# A minibinder against ribosomal protein uL14c, side chain by side chain

An arginine projects from a strand of the target, the large ribosomal subunit protein uL14c of green plants (Viridiplantae), and tryptophans from the starting minibinder lie against it. The binder's first strand pairs with this target strand through backbone hydrogen bonds, while its helix meets the target's C-terminal tail.

Target sequence: MIQPQTHLNVADNSGARELMCIQIIGASNRRYAHIGDIIVAVIKEAVPNMPLERSEVVRAVIVRTRKELKRDNGMIIRYDDNAAVVIDQEGNPKGTRIFGAIPRELRQFNFTKIVSLAPEVL

Starting design: GPYYDRFTIWLWLDKKMVKESPEEIIERTRKRFSRYAEVLDISLEDSEEYEGYLVVRVRMRDRRRQ

Structure prediction before any mutation:
């Protein structure tokens, strides 16, 4: 379950490596974030000599969760991490590559650019 | 640590929907994930969590970290 204080891996090459969730966008009450939700997060670890720095606050979209994802066709998918992709104000990824597999449901949530950059869409 | 480039995915398949043999499921899974990662192992078992399901566990290493 993803909530404030949850640490997430970064699934892109934006320069951030680890985030901590501060807030879930679009919720008046605190709740869990799911695939396709946008969070406000602080960078806990970053690649040296890149624009994104530790302690910087960013927006990110959830692209993997440890919580099982159930589909209409009866398939269930589970990842071994919680991961997010850093985005700008328009919802476009700040990086140019996506690492690892991500769920196809992100297309339904209008993150088509992120889906197009992913090596595997489950 | 030195093994942070490894990751695992689990896929549950409803037995009523599966038409492939266990060997065909494993081969399809290996082919699919080998395109972007080094597949370390694949296991296929009956699920304890979901009655009537098979569970495929795929362990992988990110090629870009080799």
């Amino acid at each position: 379950m993803i909530q404030p204080q949850t640490h997430l891996n970064v699934a892109d090459n934006s320069g951030a490596r680890e985030l901590m969730c501060i807030q879930i966008i679009g919720a008046s009450n605190r709740r869990y974030a799911h695939i396709g939700d946008i969070i406000v997060a602080v960078i806990k670890e970053a690649v040296p000599n890149m624009p994104l720095e530790r302690s910087e606050v960013v927006r990110a979209v959830i692209v993997r969760t440890r919580k099982e994802l159930k589909r209409d066709n009866g398939m269930i998918i589970r990842y071994d991490d919680n991961a997010a992709v850093v985005i700008d104000q328009e919802g476009n990824p700040k990086g140019t590559r996506i690492f690892g597999a991500i769920p196809r449901e992100l297309r339904q949530f209008n993150f088509t650019k992120i889906v197009s950059l992913a090596p595997e869409v489950l | 640590g030195p093994y942070y480039d490894r990751f695992t995915i689990w896929l549950w398949l409803d037995k009523k929907m599966v038409k492939e043999s266990p060997e065909e499921i494993i081969e399809r899974t290996r082919k699919r994930f080998s395109r972007y990662a080094e597949v370390l192992d694949i296991s296929l078992e009956d699920s304890e969590e979901y009655e009537g399901y098979l569970v495929v566990r795929v362990r992988m290493r990110d090629r870009r970290r080799q």

Every structure here is computed, and each outcome rests on a prediction about the interface, with no affinity measured. Each round makes one or more swaps in the incumbent, the best design so far, and is judged against it.

## The paired strand and neighbouring loops

Round 1 puts lysine in place of Met17 and histidine in place of Tyr50, both in binder loops. The methionine only grazes target Asn73, and the tyrosine rests against target Lys70 and Ile76. The variant is predicted to bind better and becomes the incumbent. Lys17 hydrogen-bonds to the backbone of target Asn73, while His50 keeps the Ile76 contact and hydrogen-bonds to target Glu68. Either new bond could account for the gain, since the swaps arrive together.

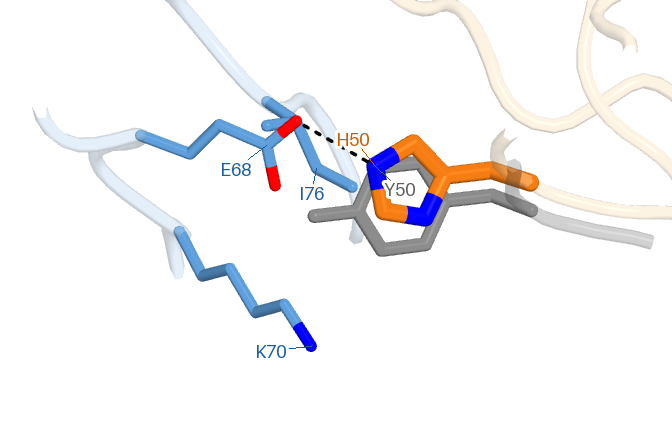
Histidine in place of Tyr50 near target Glu68, Lys70 and Ile76, with the old side chain gray, the new one orange and target residues blue. Only one of the repeated predictions is pictured each time, with dashes for its possible hydrogen bonds; the discussion ignores those that don't recur across predictions.

Round 2 tries arginine in place of Thr8, on the first strand, and asparagine in place of Lys17. The threonine pairs through its backbone with target Asp80, and the lysine both bonds to and lies against target Asn73. This design is predicted to bind worse and is dropped. Arg8 adds a salt bridge to Asp80, while Asn17 keeps the hydrogen bond but loses the close fit with Asn73. The cost may lie in that looser fit or in giving up threonine, whose branched side chain suits a strand.

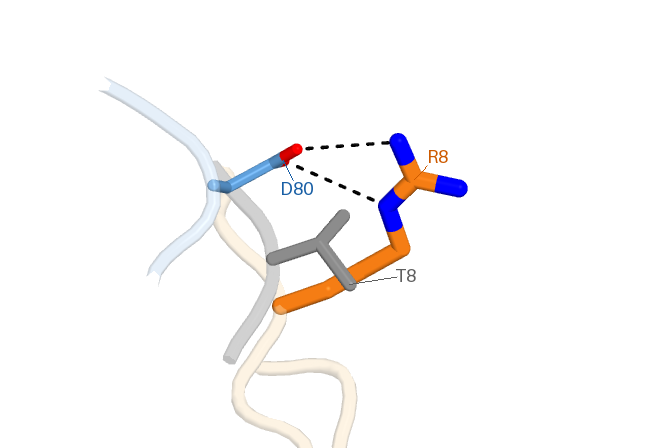
Arginine in place of Thr8, beside target Asp80.

In round 3, the strand takes phenylalanine in place of Trp12, which pairs with the backbone of target Ile76 and leans on Ile76 and Arg78. The result is predicted to bind better, and the swap is kept. Phe12 makes the same contacts, so these do not explain the gain. The smaller ring may simply fit this surface more easily.

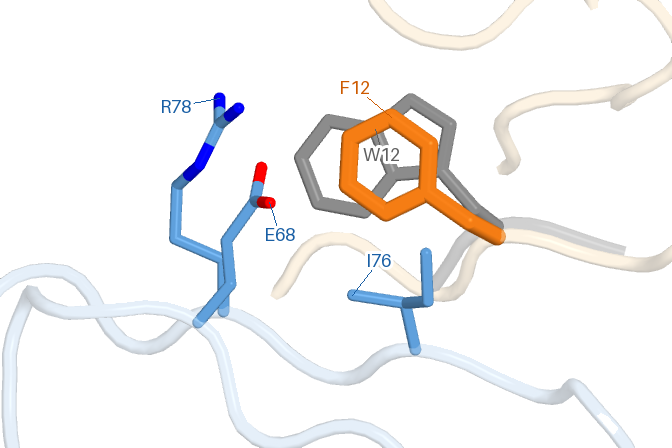
Phenylalanine in place of Trp12, with target Glu68, Ile76 and Arg78.

Round 4 combines valine in place of Ile9 with aspartate in place of Leu11, on the same strand. The isoleucine contacts target Tyr79 and Leu122, and the leucine contacts target Ile77. The pair is predicted to bind far worse and is discarded. No reliable model of the complex emerges, so new contacts cannot be described. Burying a charge against hydrophobic Ile77 is a plausible cause, although the shorter valine may contribute.

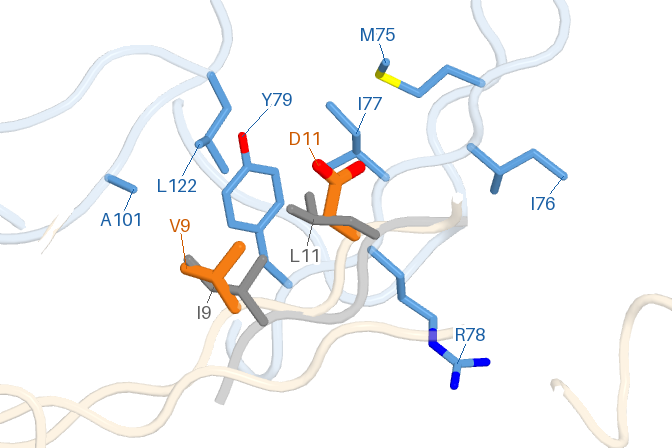
Valine in place of Ile9 and aspartate in place of Leu11, with target residues including Ile77, Tyr79 and Leu122.

Round 5 introduces leucine in place of Phe7, a strand residue that only brushes target Asp80. Predicted to bind better, this design takes over as incumbent. Leu7 settles against target Arg64, and nearby binder Thr8 gains a hydrogen bond to target Asp80. Binder Leu11 also reaches target Met75, and binder Arg35 forms a salt bridge with target Glu120. Leucine probably fits a space that the rigid ring does not use.

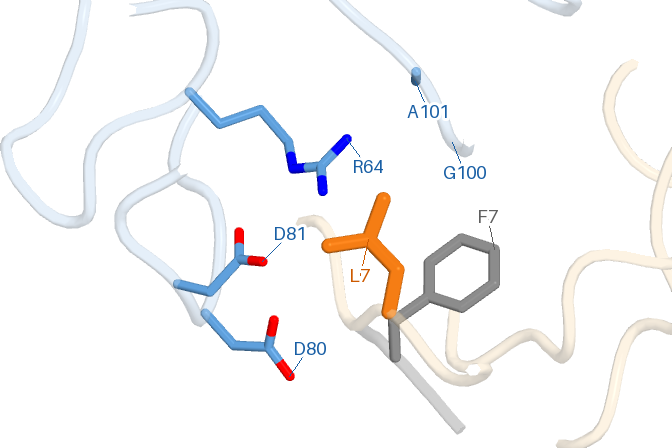
Leucine in place of Phe7, among target Arg64, Asp80, Asp81, Gly100 and Ala101.

## Around the rim of the interface

Round 6 places leucine in place of Ala37, a loop residue just past the binder's helix with no lasting target contact. The design is predicted to bind better, and Leu37 is carried forward. The longer side chain reaches target Pro119, and covering that nonpolar ring is the likely benefit. Other contacts shift too: binder Leu7 gains target Ala101 and binder Arg32 gains target Leu122, while the salt bridge from binder Arg35 disappears.

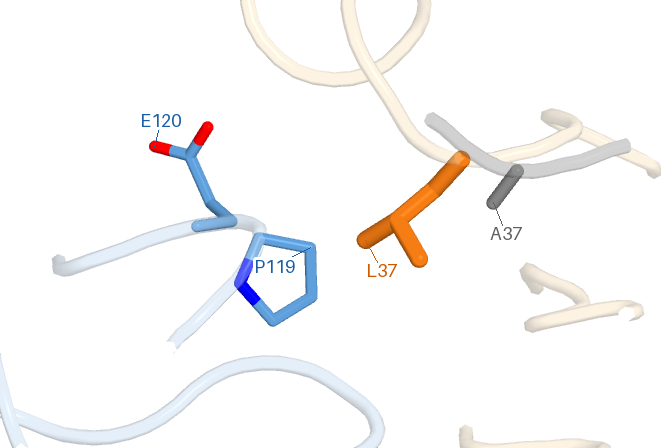
Leucine in place of Ala37, near target Pro119 and Glu120.

Round 7 tests valine in place of Arg65, near the binder's C terminus. The arginine bonds to the backbone of target Val10 and touches target Phe99, but sits close to the like charge of target Arg64. Predicted binding is essentially unchanged, and the incumbent stays. Val65 retains only the Phe99 contact, so relief from repulsion may offset the lost bond.

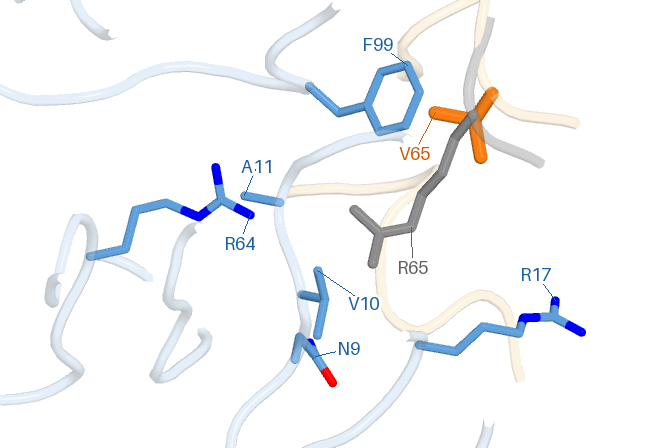
Valine in place of Arg65, with target residues including Val10, Arg64 and Phe99.

Round 8 puts proline in place of Asp14, which lies at the end of the first strand without consistently touching the target. The variant is predicted to bind about as well and is not adopted. Pro14 meets target Gly74, a peripheral contact that apparently adds little.

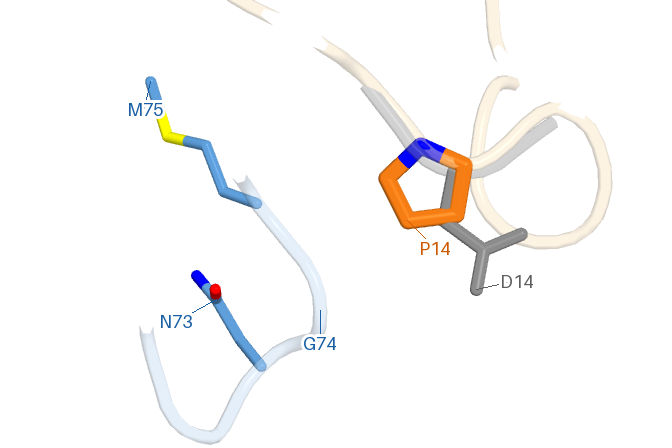
Proline in place of Asp14, near target Asn73, Gly74 and Met75.

In round 9, a binder loop receives isoleucine in place of Glu49 and glutamate in place of His50. Glu49 forms a salt bridge with target Arg78, although it lies near the like charge of target Glu68. His50 bonds to Glu68 and touches target Ile76. Together the swaps are predicted to bind worse, and neither is kept. Ile49 makes no lasting contact, and Glu50 holds only Ile76. Losing the salt bridge, the hydrogen bond or both probably explains the decline.

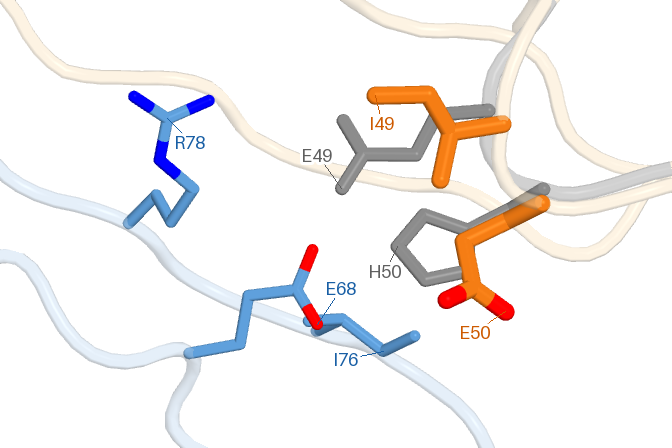
Isoleucine in place of Glu49 and glutamate in place of His50, with target Glu68, Ile76 and Arg78.

## The helix end and the middle of the strand

Round 10 repeats proline in place of Asp14 and adds asparagine in place of Tyr36, on the helix. The aspartate has no regular partner, while the tyrosine lies against target Pro119. Predicted binding stays level, so the incumbent remains. Pro14 again meets target Gly74, though binder Tyr53 loses its close fit there. Asn36 touches Pro119 and bonds to its backbone, perhaps making up for the missing ring.

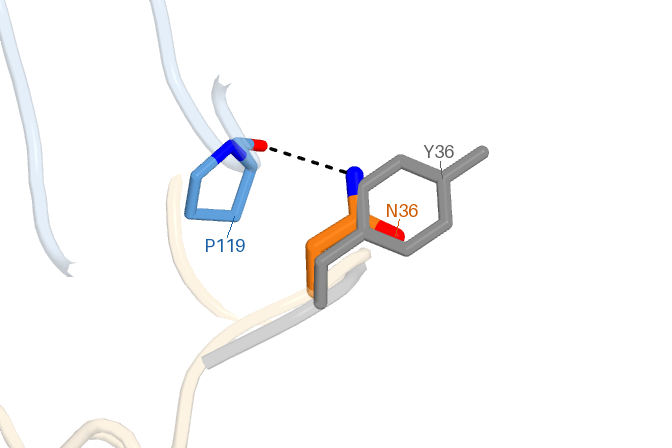
Asparagine in place of Tyr36, beside target Pro119.

Round 11 brings aspartate in place of Trp10, which pairs with the backbone of target Arg78 and spreads across Arg78, Tyr79 and Asp80. The design is predicted to bind comparably and is set aside. Asp10 preserves the backbone pairing and forms a salt bridge with Arg78, while binder Arg57 now lies near that same positive charge. The salt bridge seems to compensate roughly for the lost aromatic surface.

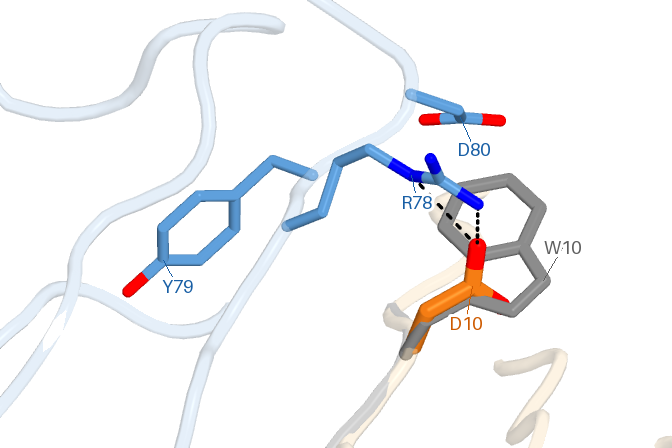
Aspartate in place of Trp10, with target Arg78, Tyr79 and Asp80.

Round 12 isolates asparagine in place of Tyr36, the helix residue resting on target Pro119. No appreciable change in binding is predicted, and tyrosine stays. Asn36 again contacts the proline and bonds to its backbone, suggesting that a small polar group and an aromatic ring serve about equally here.

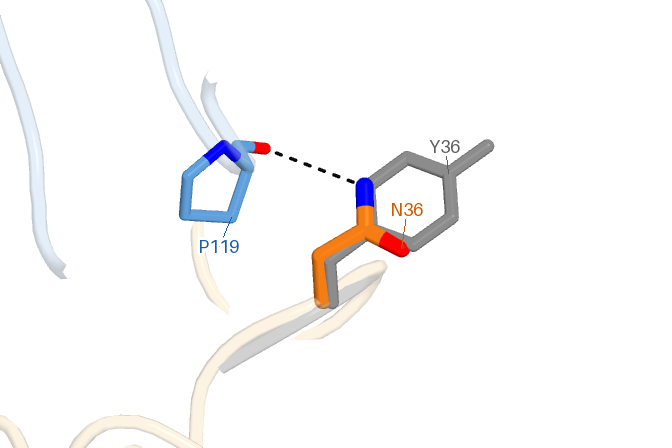
Asparagine in place of Tyr36, shown with target Pro119.

## Facing the target's loops and tail

Round 13 tries glutamate in place of the binder's own Arg64. This loop residue bonds to the backbone of target Ile98 and touches target Pro119, with the positive charge of target Arg97 nearby. The variant is predicted to bind much as before and is not retained. Glu64 has no persistent contact, but the backbone of binder Arg63 now bonds to Arg97. That bond and the reduced repulsion may balance what is lost.

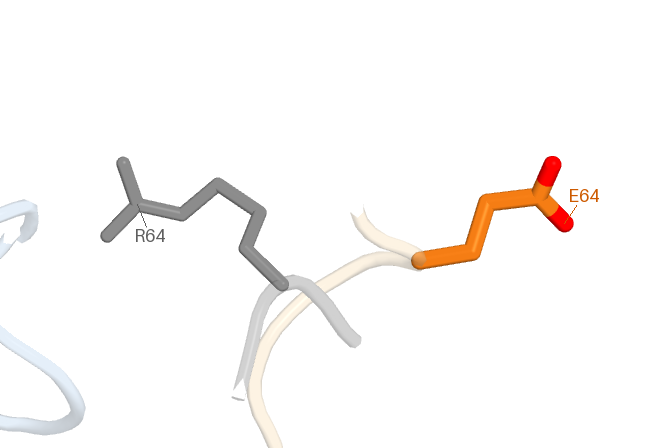
Glutamate in place of binder Arg64, with the old binder laid onto the new pose and no target residue near enough to draw.

Round 14 puts aspartate in place of Leu7, which by now nestles against target Arg64, Gly100 and Ala101. This design is predicted to bind far worse, and leucine stays. Asp7 gives up those contacts and lies close to target Asp80 and Asp81, while binder Thr8 loses a hydrogen bond to Asp80. Repulsion between the acids probably compounds the loss of nonpolar contact.

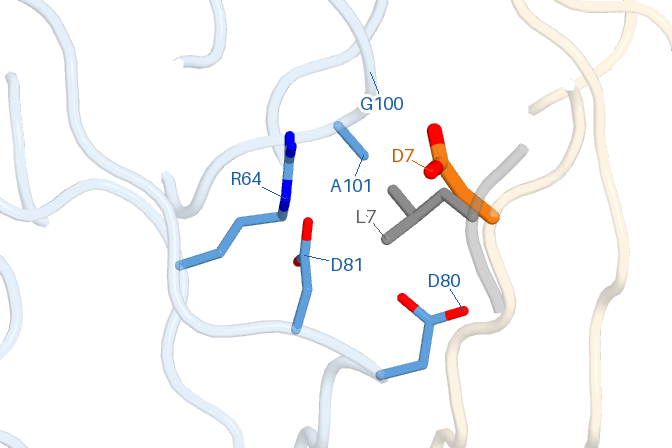
Aspartate in place of Leu7, among target Arg64, Asp80, Asp81, Gly100 and Ala101.

In round 15, the helix carries valine in place of Phe33, whose ring contacts target Glu120 and Leu122. Predicted binding holds steady, and the incumbent is unchanged. Val33 only skims Glu120, which suggests that the ring's contacts contribute little on balance.

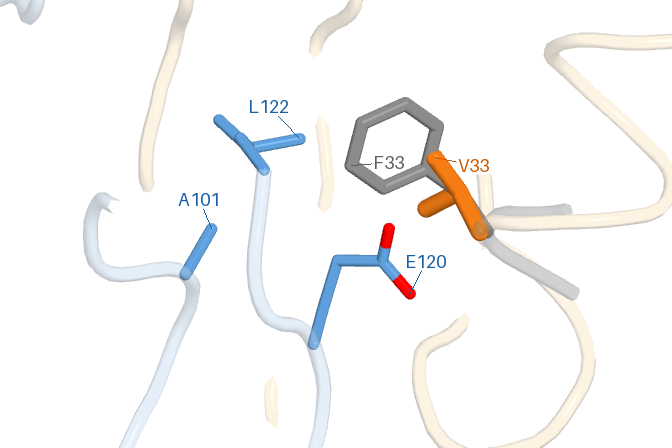
Valine in place of Phe33, near target Ala101, Glu120 and Leu122.

## Binder loops at target Glu68 and Pro119

Round 16 tests tryptophan in place of His50, which hydrogen-bonds to target Glu68 and lies against both it and target Ile76. The variant is predicted to bind worse and is dropped. Trp50 touches target Glu68, Lys70 and Ile76 but makes no hydrogen bond, and binder Tyr53 loses its close fit with target Gly74. Broader contact apparently cannot replace the polar bond.

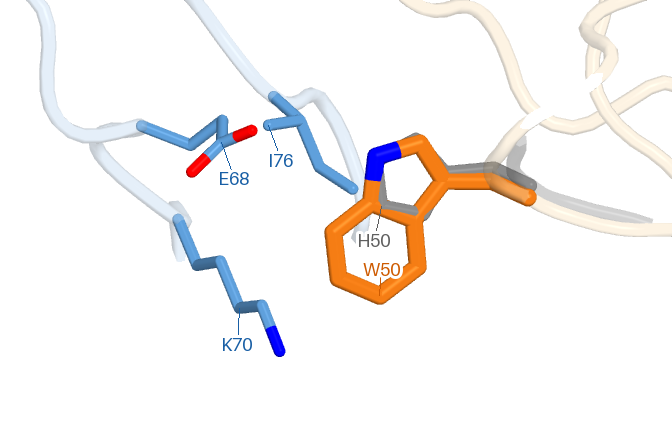
Tryptophan in place of His50, with target Glu68, Lys70 and Ile76.

Round 17 tries leucine in place of His50, starting from the same contacts with target Glu68 and Ile76. It too is predicted to bind worse, so histidine remains. Leu50 scarcely reaches Ile76, and binder Tyr53 again loosens from target Gly74. Tyrosine, glutamate, tryptophan and leucine all lack the bond to Glu68, supporting the inference that this bond is histidine's advantage.

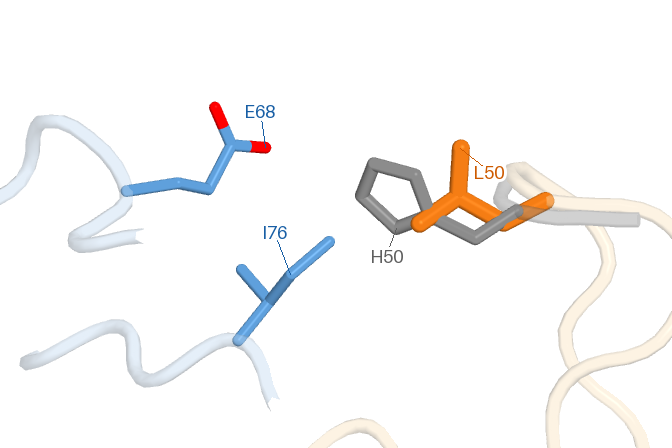
Leucine in place of His50, near target Glu68 and Ile76.

Round 18 introduces lysine in place of Leu37, the loop residue covering target Pro119. With this swap the design is predicted to bind worse, and the incumbent stands. Lys37 contacts target Gly100 instead, and binder Arg64 and Arg65 lose their hydrogen bonds to the target backbone. Neither alanine nor lysine engages the proline, which may be why leucine fares better than both.

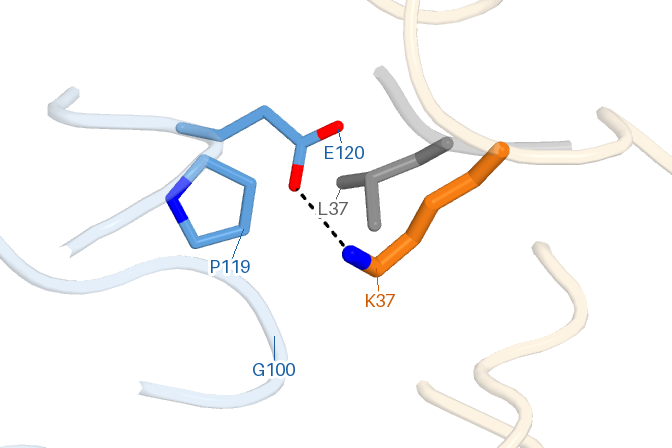
Lysine in place of Leu37, with target Gly100, Pro119 and Glu120.

## The whole interface

The best design overall is the incumbent from round 6, which is predicted to bind far better than the start. It carries the new residues Leu7, Phe12, Lys17, Leu37 and His50.

Final design: GPYYDRLTIWLFLDKKKVKESPEEIIERTRKRFSRYLEVLDISLEDSEEHEGYLVVRVRMRDRRRQ

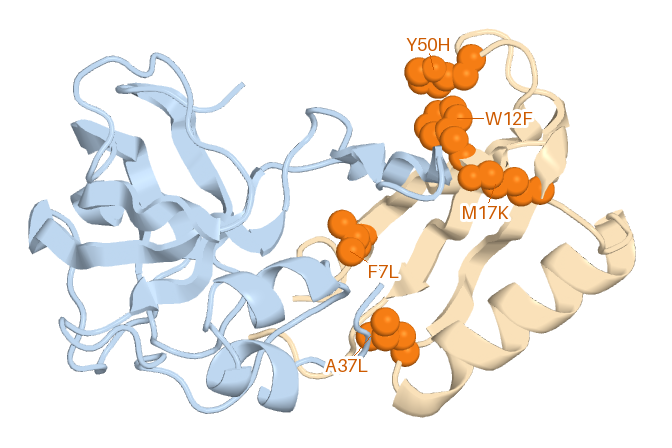
The final complex, with the target pale blue, the binder pale orange and the side chains that differ from the start as orange spheres.

The predictions favor a binder strand paired with the target backbone from Ile76 to Asp80. Along it they favor leucine at position 7, beside target Arg64 and Ala101, and phenylalanine over tryptophan at 12. Hydrophobic Ile9 and Leu11 also appear important, though they are tested only together. In the binder's loops, the preferred residues are leucine at 37, against target Pro119, and histidine at 50, bonded to target Glu68. Binder Thr8, Lys17 and Glu49 make plausible polar contacts, but no round isolates their value.

The swaps tried at binder positions 10, 14, 33, 36, 64 and 65 leave predicted binding about the same, so a contact alone does not show that a residue is needed. The predictions disfavor aspartate at position 7, near target Asp80 and Asp81, and probably at 11, against target Ile77. They also disfavor lysine at 37 and replacements at 50 that give up the hydrogen bond.